Designing a minibinder against a Mor transcription activator domain

How do you cover a greasy patch that has charges all around it? That is the problem posed by this site on a Mor transcription activator domain-containing protein from Gammaproteobacteria. Its mostly helical surface mixes valine, leucine and tyrosine with acidic and basic side chains, so a binder has to bury hydrocarbon while leaving the charged groups a partner or access to water. All structures and binding outcomes here come from computation, and none has been measured.

The target sequence: MNIQTPAARSTDPIGSHLAADEINEDGSRHVQQALVAGYLEDAYKRGVIKRHRGVTSRELAAMYGEDRYMIARRLPELVTAKRAVQGPKEETRKCDISGRQCREWWPSERVMDLIDKGEA

The starting 90-residue binder: NALLIAIAFILAGGVSKAGFEEIVEKYAKKMSPSEKEVVKKLADLVKKGKTEEVKDVIKDFMKKKPLSKKEKYTLLIILKSFKRKEKLKQ

Folding the sequences together gives this model.
């Protein structure tokens, strides 16, 4: 499957623009977490993420035109907060962007259940 | 964009009353009077958990403000994340 991405042509990823001065760092992190959680949910709604096939951090960043390092930093935080699921360490997949074996990510099981039920 | 950032913090933040007020105060000086009214209204609606009214405010803002396509999409993603969090609170 070929994931067409705006990142190849985007010069202005919104997630990185929310990197504020020192006073706003916690707020920016929370906004970035909300964005990444939303991206995972949207990717599931669009069928890019399936229950048996997640996305890599690079694929998610490319899909939404975000800084891949921001995405990679926020995803583990979402897993800790139970807002995302990371695939087992031994169960990697070849990333469509990098060509390397990468771990996969999903939105939370509750979110996937809600979407499957049409809770939109 | 100070208004967009403030909106994002209001929708995503809410962990701490003091932190929320600090963010709003910092960005209030960079906003027009009409933009401040949007922020004030939005903050009140978010505090009360009025999800559909929050949605209406955001969509009205997006009609009136010249936002890039990406800015609009990002704002809609943050709005959906807010709605999801409110639904999961029970």
């Amino acid at each position: 499957m070929n994931i067409q991405t705006p990142a190849a042509r985007s010069t202005d990823p919104i997630g990185s623009h929310l990197a504020a001065d020192e006073i706003n760092e916690d707020g920016s992190r929370h906004v970035q977490q909300a964005l990444v959680a939303g991206y995972l949910e949207d990717a599931y709604k669009r069928g890019v993420i399936k229950r048996h096939r997640g996305v890599t951090s690079r694929e998610l960043a490319a899909m939404y035109g975000e800084d891949r390092y921001m995405i990679a930093r926020r995803l583990p935080e979402l897993v800790t907060a139970k807002r995302a699921v990371q695939g087992p360490k031994e169960e990697t997949r070849k990333c469509d962007i990098s060509g390397r074996q990468c771990r996969e990510w999903w939105p939370s099981e509750r979110v996937m259940d809600l979407i499957d039920k049409g809770e939109a | 964009n100070a208004l967009l950032i403030a909106i994002a913090f209001i929708l995503a933040g809410g962990v701490s009353k003091a932190g929320f007020e600090e963010i709003v105060e910092k960005y209030a000086k960079k906003m027009s009077p009409s933009e401040k009214e949007v922020v004030k209204k939005l903050a009140d609606l978010v505090k009360k958990g009025k999800t559909e009214e929050v949605k209406d405010v955001i969509k009205d803002f997006m009609k009136k403000k010249p936002l890039s396509k990406k800015e609009k999409y990002t704002l809609l993603i943050i709005l959906k994340s807010f709605k999801r969090k409110e639904k999961l609170k029970q």

At the start, binder helix 1 rests against target Val31 and its surroundings. Binder helix 5 runs from target Tyr64, across Leu35, Gly38 and Tyr39, past Glu41 and on to Arg110 and Leu114. Each step makes one or more replacements in the parent, meaning the best design so far, and is judged against it.

Step 1. Lys70Pro is predicted to destabilize the complex greatly. Binder Lys70, in helix 5, lies against target Pro13 in the parent, while the variant has no reliable docking position. Proline lacks a backbone NH and may disturb the helix, besides removing a long, flexible side chain. The parent stays.

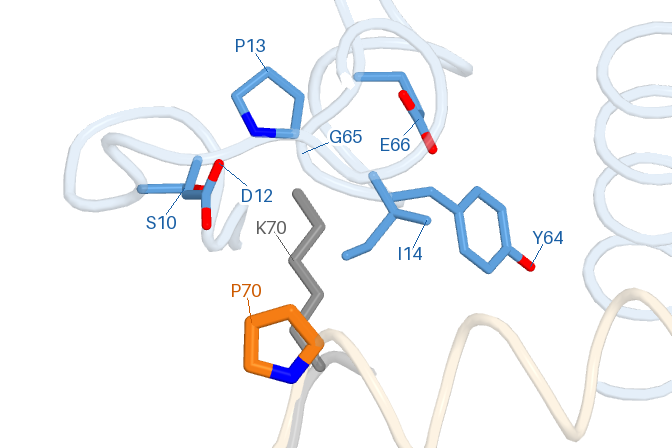
Lys70Pro on the parent's pose near target Pro13, Tyr64 and Glu66, with the old side chain gray, the new one orange and target residues blue. Throughout, dashed lines are the polar contacts of just the one model drawn; a bond that most other predictions lack is treated as absent in the text.

Step 2. Ala12Ile is predicted to destabilize the complex. The methyl group of binder Ala12, in helix 1, sits against target Val31, and with isoleucine the binder cannot be placed with confidence. The gap may be too tight for a branched side chain, so alanine remains.

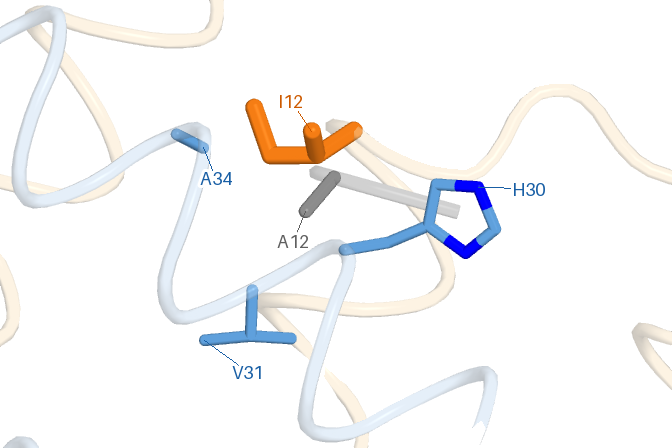
Ala12Ile on the parent's pose, with target His30, Val31 and Ala34.

Step 3. Ile23Pro, in binder helix 2, is predicted to stabilize the complex greatly. Isoleucine only grazes target Asn24 and Gly27, and proline makes no lasting contact, but the whole binder shifts. Binder Phe9 gains target His30, while binder Lys70 forms a salt bridge with target Glu66 and binder Ser81 a hydrogen bond with target Glu41. Binder Ile5, Ala12 and Thr74 lose target Leu18, Val31 and Ile14, respectively. The benefit is probably indirect, perhaps from a reshaped helix 2. This variant becomes the parent.

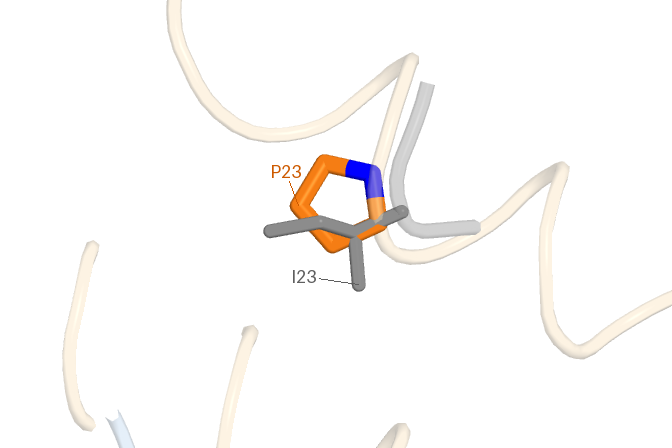
Ile23Pro with the old binder laid onto the new pose, and no target residue near enough to draw.

Step 4. Together, Val15Ile and Ala18Val are predicted to give a much more stable complex. Neither binder position had a steady contact. Now Ile15 in helix 1 brushes target Ala34 and Arg83, and Val18 in the following loop packs against target His30. As the pose shifts, binder Ala12 regains target Val31, while binder Ala8, Phe9 and Lys70 lose target Val31, His30 and Glu66, respectively. The added hydrocarbon may fill out this edge of the interface, though the two effects cannot be separated. Both replacements carry forward.

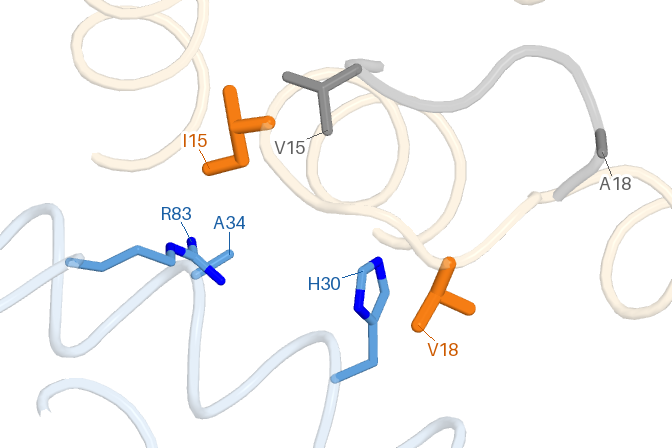
Val15Ile and Ala18Val beside target His30, Ala34 and Arg83.

Step 5. With Glu22Lys, the prediction is a strongly destabilized complex. Binder Glu22, in helix 2, has no steady partner, and lysine only skims target Asn24. Farther off, binder Arg84 gains target Val111, but binder Ser81 loses its bond to target Glu41 and binder Lys87 leaves target Leu114. The local contacts do not explain so large an effect. The parent is unchanged.

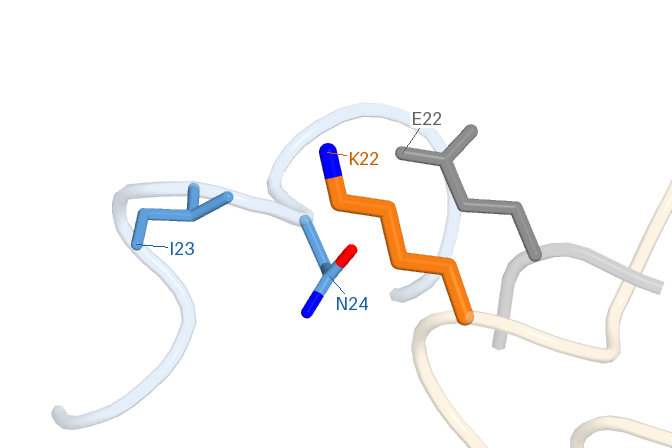
Glu22Lys near target Ile23 and Asn24.

Step 6. Val18His with Arg84Trp is predicted to destabilize the complex severely. Binder His18 still packs on target His30 and adds a hydrogen bond to it. In helix 5, binder Trp84 covers much the same surface as arginine, including target Leu114 and Ile115, but cannot keep the salt bridge to target Glu41. That lost pairing is a plausible cost, even though binder Lys87 gains one with target Glu119. Either replacement could be responsible, and neither is kept.

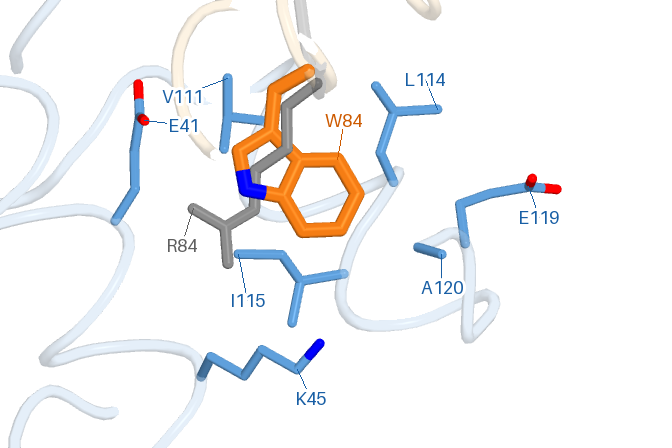
Arg84Trp among target Glu41, Lys45, Leu114, Ile115 and Glu119.

Step 7. Tyr73Trp is predicted to leave the complex far less stable. Binder Tyr73, in helix 5, packs against target Tyr64, and the larger indole reaches target Tyr39 as well. Along the same helix, however, binder Ile77, Ser81 and Lys87 lose target Asp42, Glu41 and Leu114, respectively, although Ser81 finds the backbone of target Ala34. The bulkier ring may unseat the helix. Tyrosine stays.

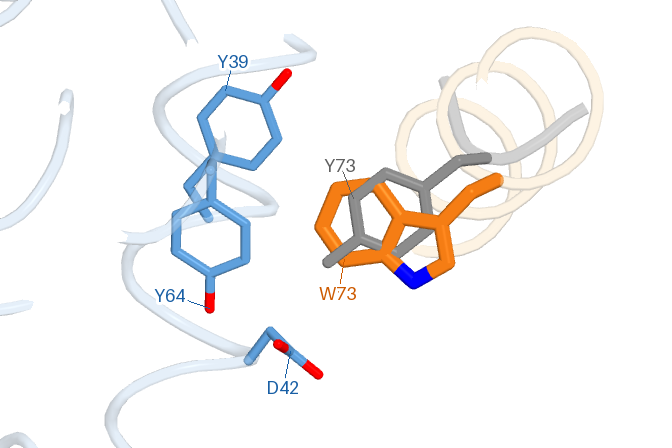
Tyr73Trp with target Tyr39, Asp42 and Tyr64.

Step 8. Leu45Ala and Tyr73Arg in combination are predicted to destabilize the complex sharply. Binder position 45, in helix 3, has no steady target contact either way. Binder Arg73 gives up the packing on target Tyr64, finds no lasting substitute, and the binder docks differently. The missing ring may be the cause, but trimming the leucine could also loosen the binder's fold. Both are dropped.

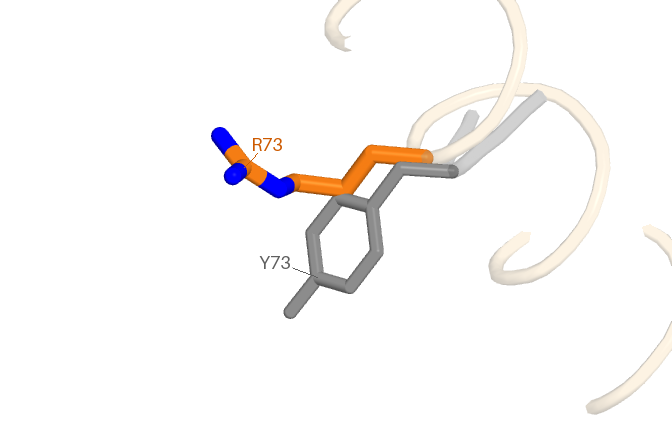
Tyr73Arg with the old binder laid onto the new pose, and no target residue within drawing range.

Step 9. A large predicted destabilization follows Thr51Val. Neither side chain at this position in binder helix 4 holds on to the target, yet the pose moves. Binder Phe9, Val18 and Ile77 lose target Val31, His30 and Asp42, respectively, while helix 5 picks up target Ile14, Ala34 and Val111. The contacts leave it unclear why swapping a hydroxyl for a methyl does this. The parent stands.

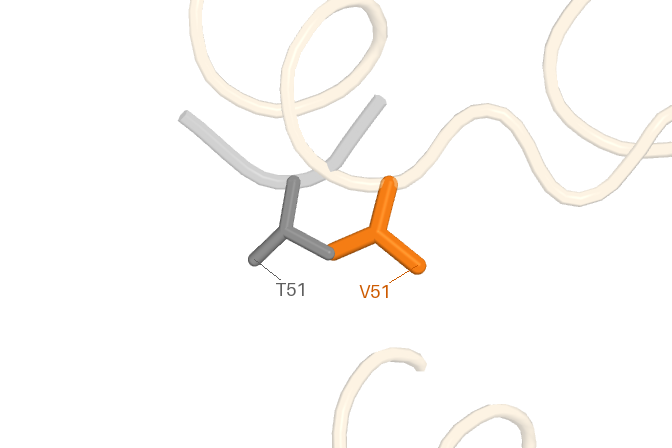
Thr51Val, with no target residue close enough to show.

Step 10. Tyr27Phe plus Ile78Pro is predicted to destabilize the complex heavily. In helix 2, binder Tyr27 hydrogen-bonds to the backbone of target Glu22, whereas phenylalanine, lacking the hydroxyl, rests on target Gly27. Binder Ile78 packs on target Leu35, but proline only brushes Leu35 and Val31, and the binder takes a different pose. A proline in the middle of helix 5 is a likely culprit, though it is not tested alone. Neither carries forward.

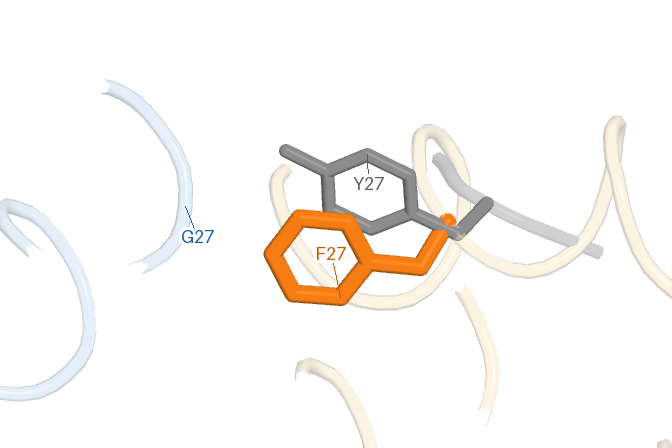
Tyr27Phe and target Gly27, with the old binder laid onto the new pose.

Step 11. Ile77Leu with Lys87Glu, both in helix 5, is also predicted to destabilize the complex greatly. In the parent, binder Ile77 fits against target Gly38, Tyr39 and Asp42, and binder Lys87 lies along target Leu114 and Glu119. The variant settles into no dependable pose. Leucine's different branching may fit poorly, or the new glutamate may repel target Glu119. The pair is discarded.

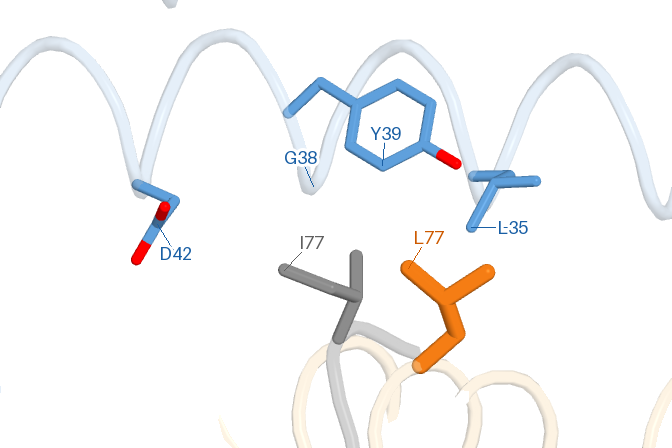
Ile77Leu on the parent's pose, with target Leu35, Gly38, Tyr39 and Asp42.

Step 12. Thr74Arg is predicted to stabilize the complex. Binder Thr74, in helix 5, hardly reaches target Leu35. Arginine packs against that leucine and forms a salt bridge with target Glu66. It seems well suited to this border, offering a hydrocarbon stem to the nonpolar patch and a positive tip to the acid beside it. The variant is the new parent.

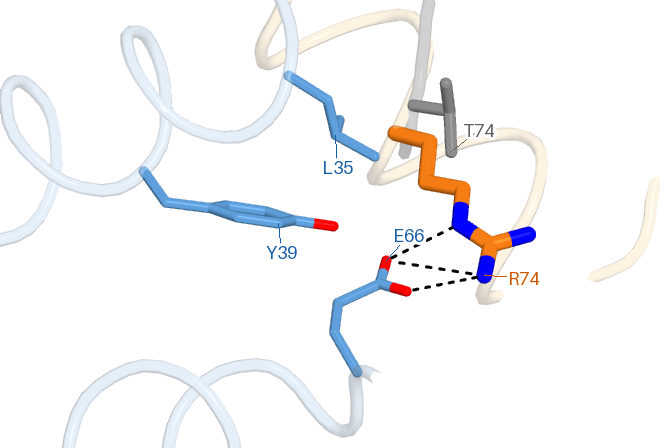
Thr74Arg with target Leu35, Tyr39 and Glu66.

Step 13. For Leu88Pro, the predicted result is a much less stable complex. Binder Leu88, near the end of helix 5, packs on target Arg110 and Leu114, and its backbone hydrogen-bonds to Arg110. Proline keeps only a glancing contact with Arg110. The pose shifts, binder Arg84 and Lys87 both leave target Leu114, and Arg84 loses its bond to the backbone of target Ala120. Leucine apparently anchors this end of the helix, and it is retained.

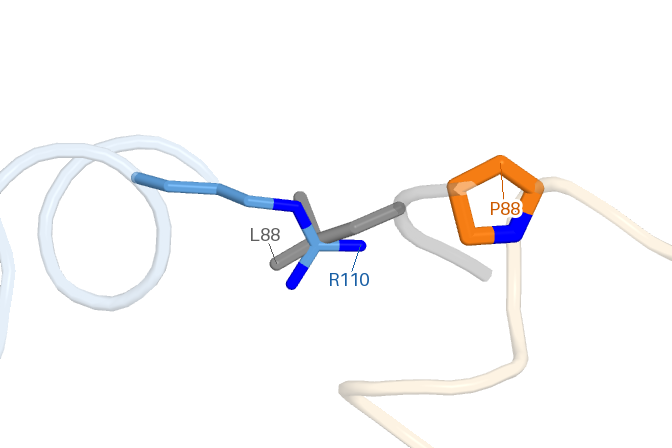
Leu88Pro next to target Arg110.

Step 14. Ser81Tyr is predicted to destabilize the complex by a wide margin. Binder Ser81, in helix 5, hydrogen-bonds to target Glu41. Tyrosine instead packs on target Ala34, Ala37 and Arg83, with a hydrogen bond to Arg83. The binder moves, and its Phe9, Val18 and Arg84 lose their packing on target Val31, His30 and Ala120, respectively. Making room for the ring seems to cost more than it brings, so serine stays.

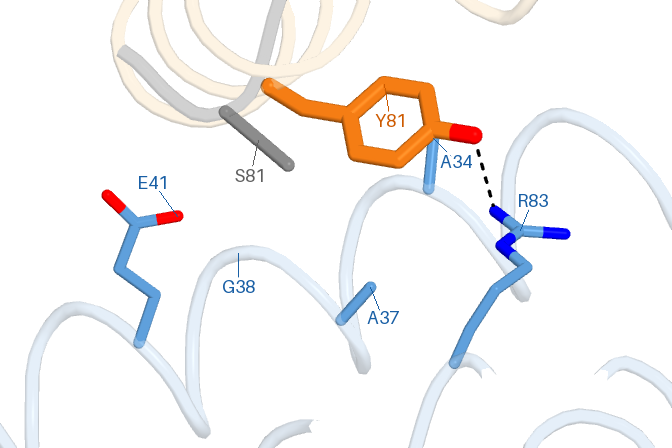
Ser81Tyr among target Ala34, Ala37, Gly38, Glu41 and Arg83.

Step 15. Arg84Thr is predicted to destabilize the complex. Binder Arg84 forms a salt bridge with target Glu41, packs on target Leu114 and Ala120, and hydrogen-bonds to the Ala120 backbone. Threonine hydrogen-bonds to Glu41 and touches target Val111, but has neither the charge nor the reach. Binder Val18, Ile77 and Ser81 also lose their contacts with target His30, Asp42 and Glu41. In line with step 6, arginine seems worth keeping despite the like charge of nearby target Lys45, and it stays.

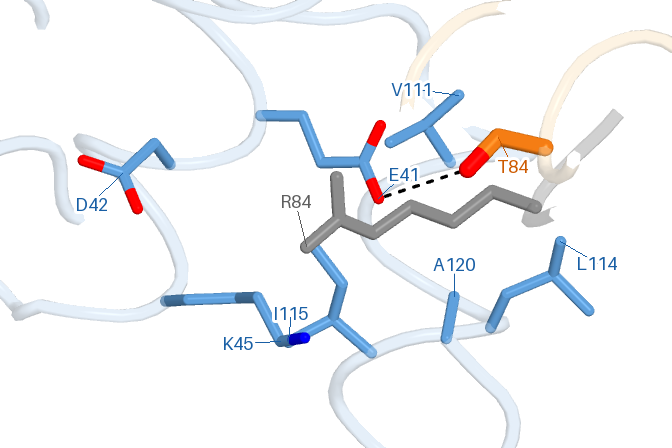
Arg84Thr with target Glu41, Lys45, Val111, Leu114 and Ala120.

Step 16. Ser16Leu leaves the predicted stability about the same. Binder Ser16, in helix 1, grazes target His30 and Arg83, while leucine packs on His30. The backbone of binder Ile15 gains a hydrogen bond to target Arg83, but binder Lys85 comes close to that same positive charge. The gains and the repulsion may cancel. The parent is kept.

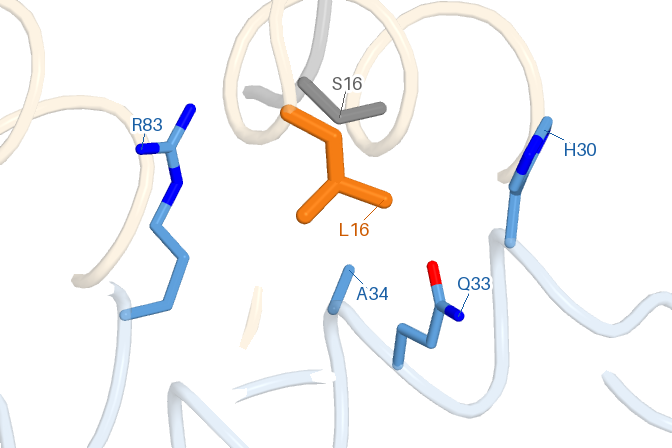
Ser16Leu near target His30, Gln33, Ala34 and Arg83.

Step 17. Glu22Lys, now in a parent carrying Arg74, is predicted neither to stabilize nor to destabilize the complex appreciably. Neither side chain has a steady target contact, and the replacement is not adopted. Its large penalty in step 5 therefore looks dependent on context, or reflects uncertainty in the prediction, and does not show that binder position 22 needs an acid.

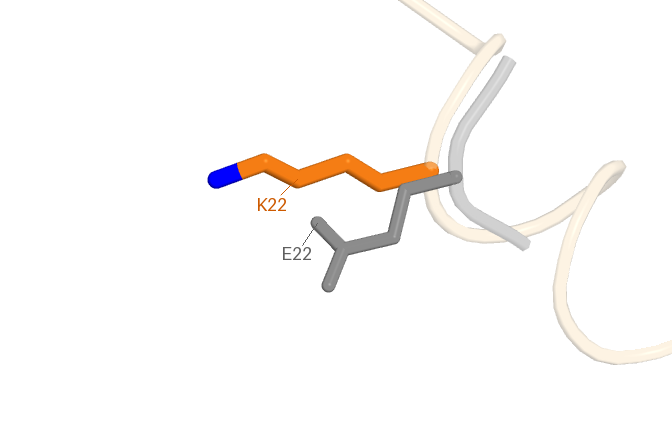
Glu22Lys, with no target residue near enough to appear.

The best design is the one from step 12, combining Ile23Pro, Val15Ile, Ala18Val and Thr74Arg. Its modelled interface is confident, and its complex is predicted to be far more stable than the starting one.

Its sequence: NALLIAIAFILAGGISKVGFEEPVEKYAKKMSPSEKEVVKKLADLVKKGKTEEVKDVIKDFMKKKPLSKKEKYRLLIILKSFKRKEKLKQ

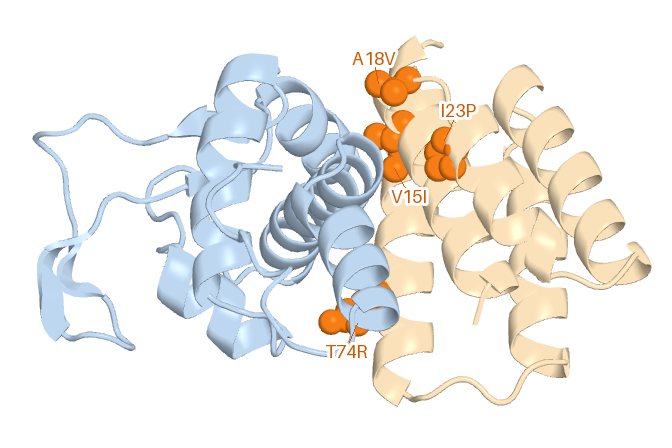
The whole final complex, with the target pale blue, the binder pale orange and side chains that differ from the start shown as orange spheres.

What does this target want from a binder? The predictions favor a closely fitted nonpolar center. Binder Ile77 and Ile78 cover target Leu35, with Ile77 extending over Gly38 and Tyr39. Binder Ala8, Phe9 and Ala12 surround target Val31, and position 12 appears to need a small side chain. Binder Val18 covers target His30, although its benefit is seen only together with Ile15. Proline at binder position 23 is favored too, apparently through its effect on the pose.

Around that center, the predictions favor side chains that answer the target's acids. Binder Arg74 pairs with target Glu66, and binder Arg84 with target Glu41, each also packing on a leucine. The small binder Ser81 hydrogen-bonds to target Glu41, while binder Tyr73 bonds to target Asp42 and rests on Tyr64. At the far end, binder Lys87 and Leu88 cover target Leu114.

The predictions argue against proline in helix 5, extra bulk at binder positions 12, 73 and 81, and giving up the arginine at 84. A side chain that touches more of the target is not favored when it pulls the rest of the binder off its contacts.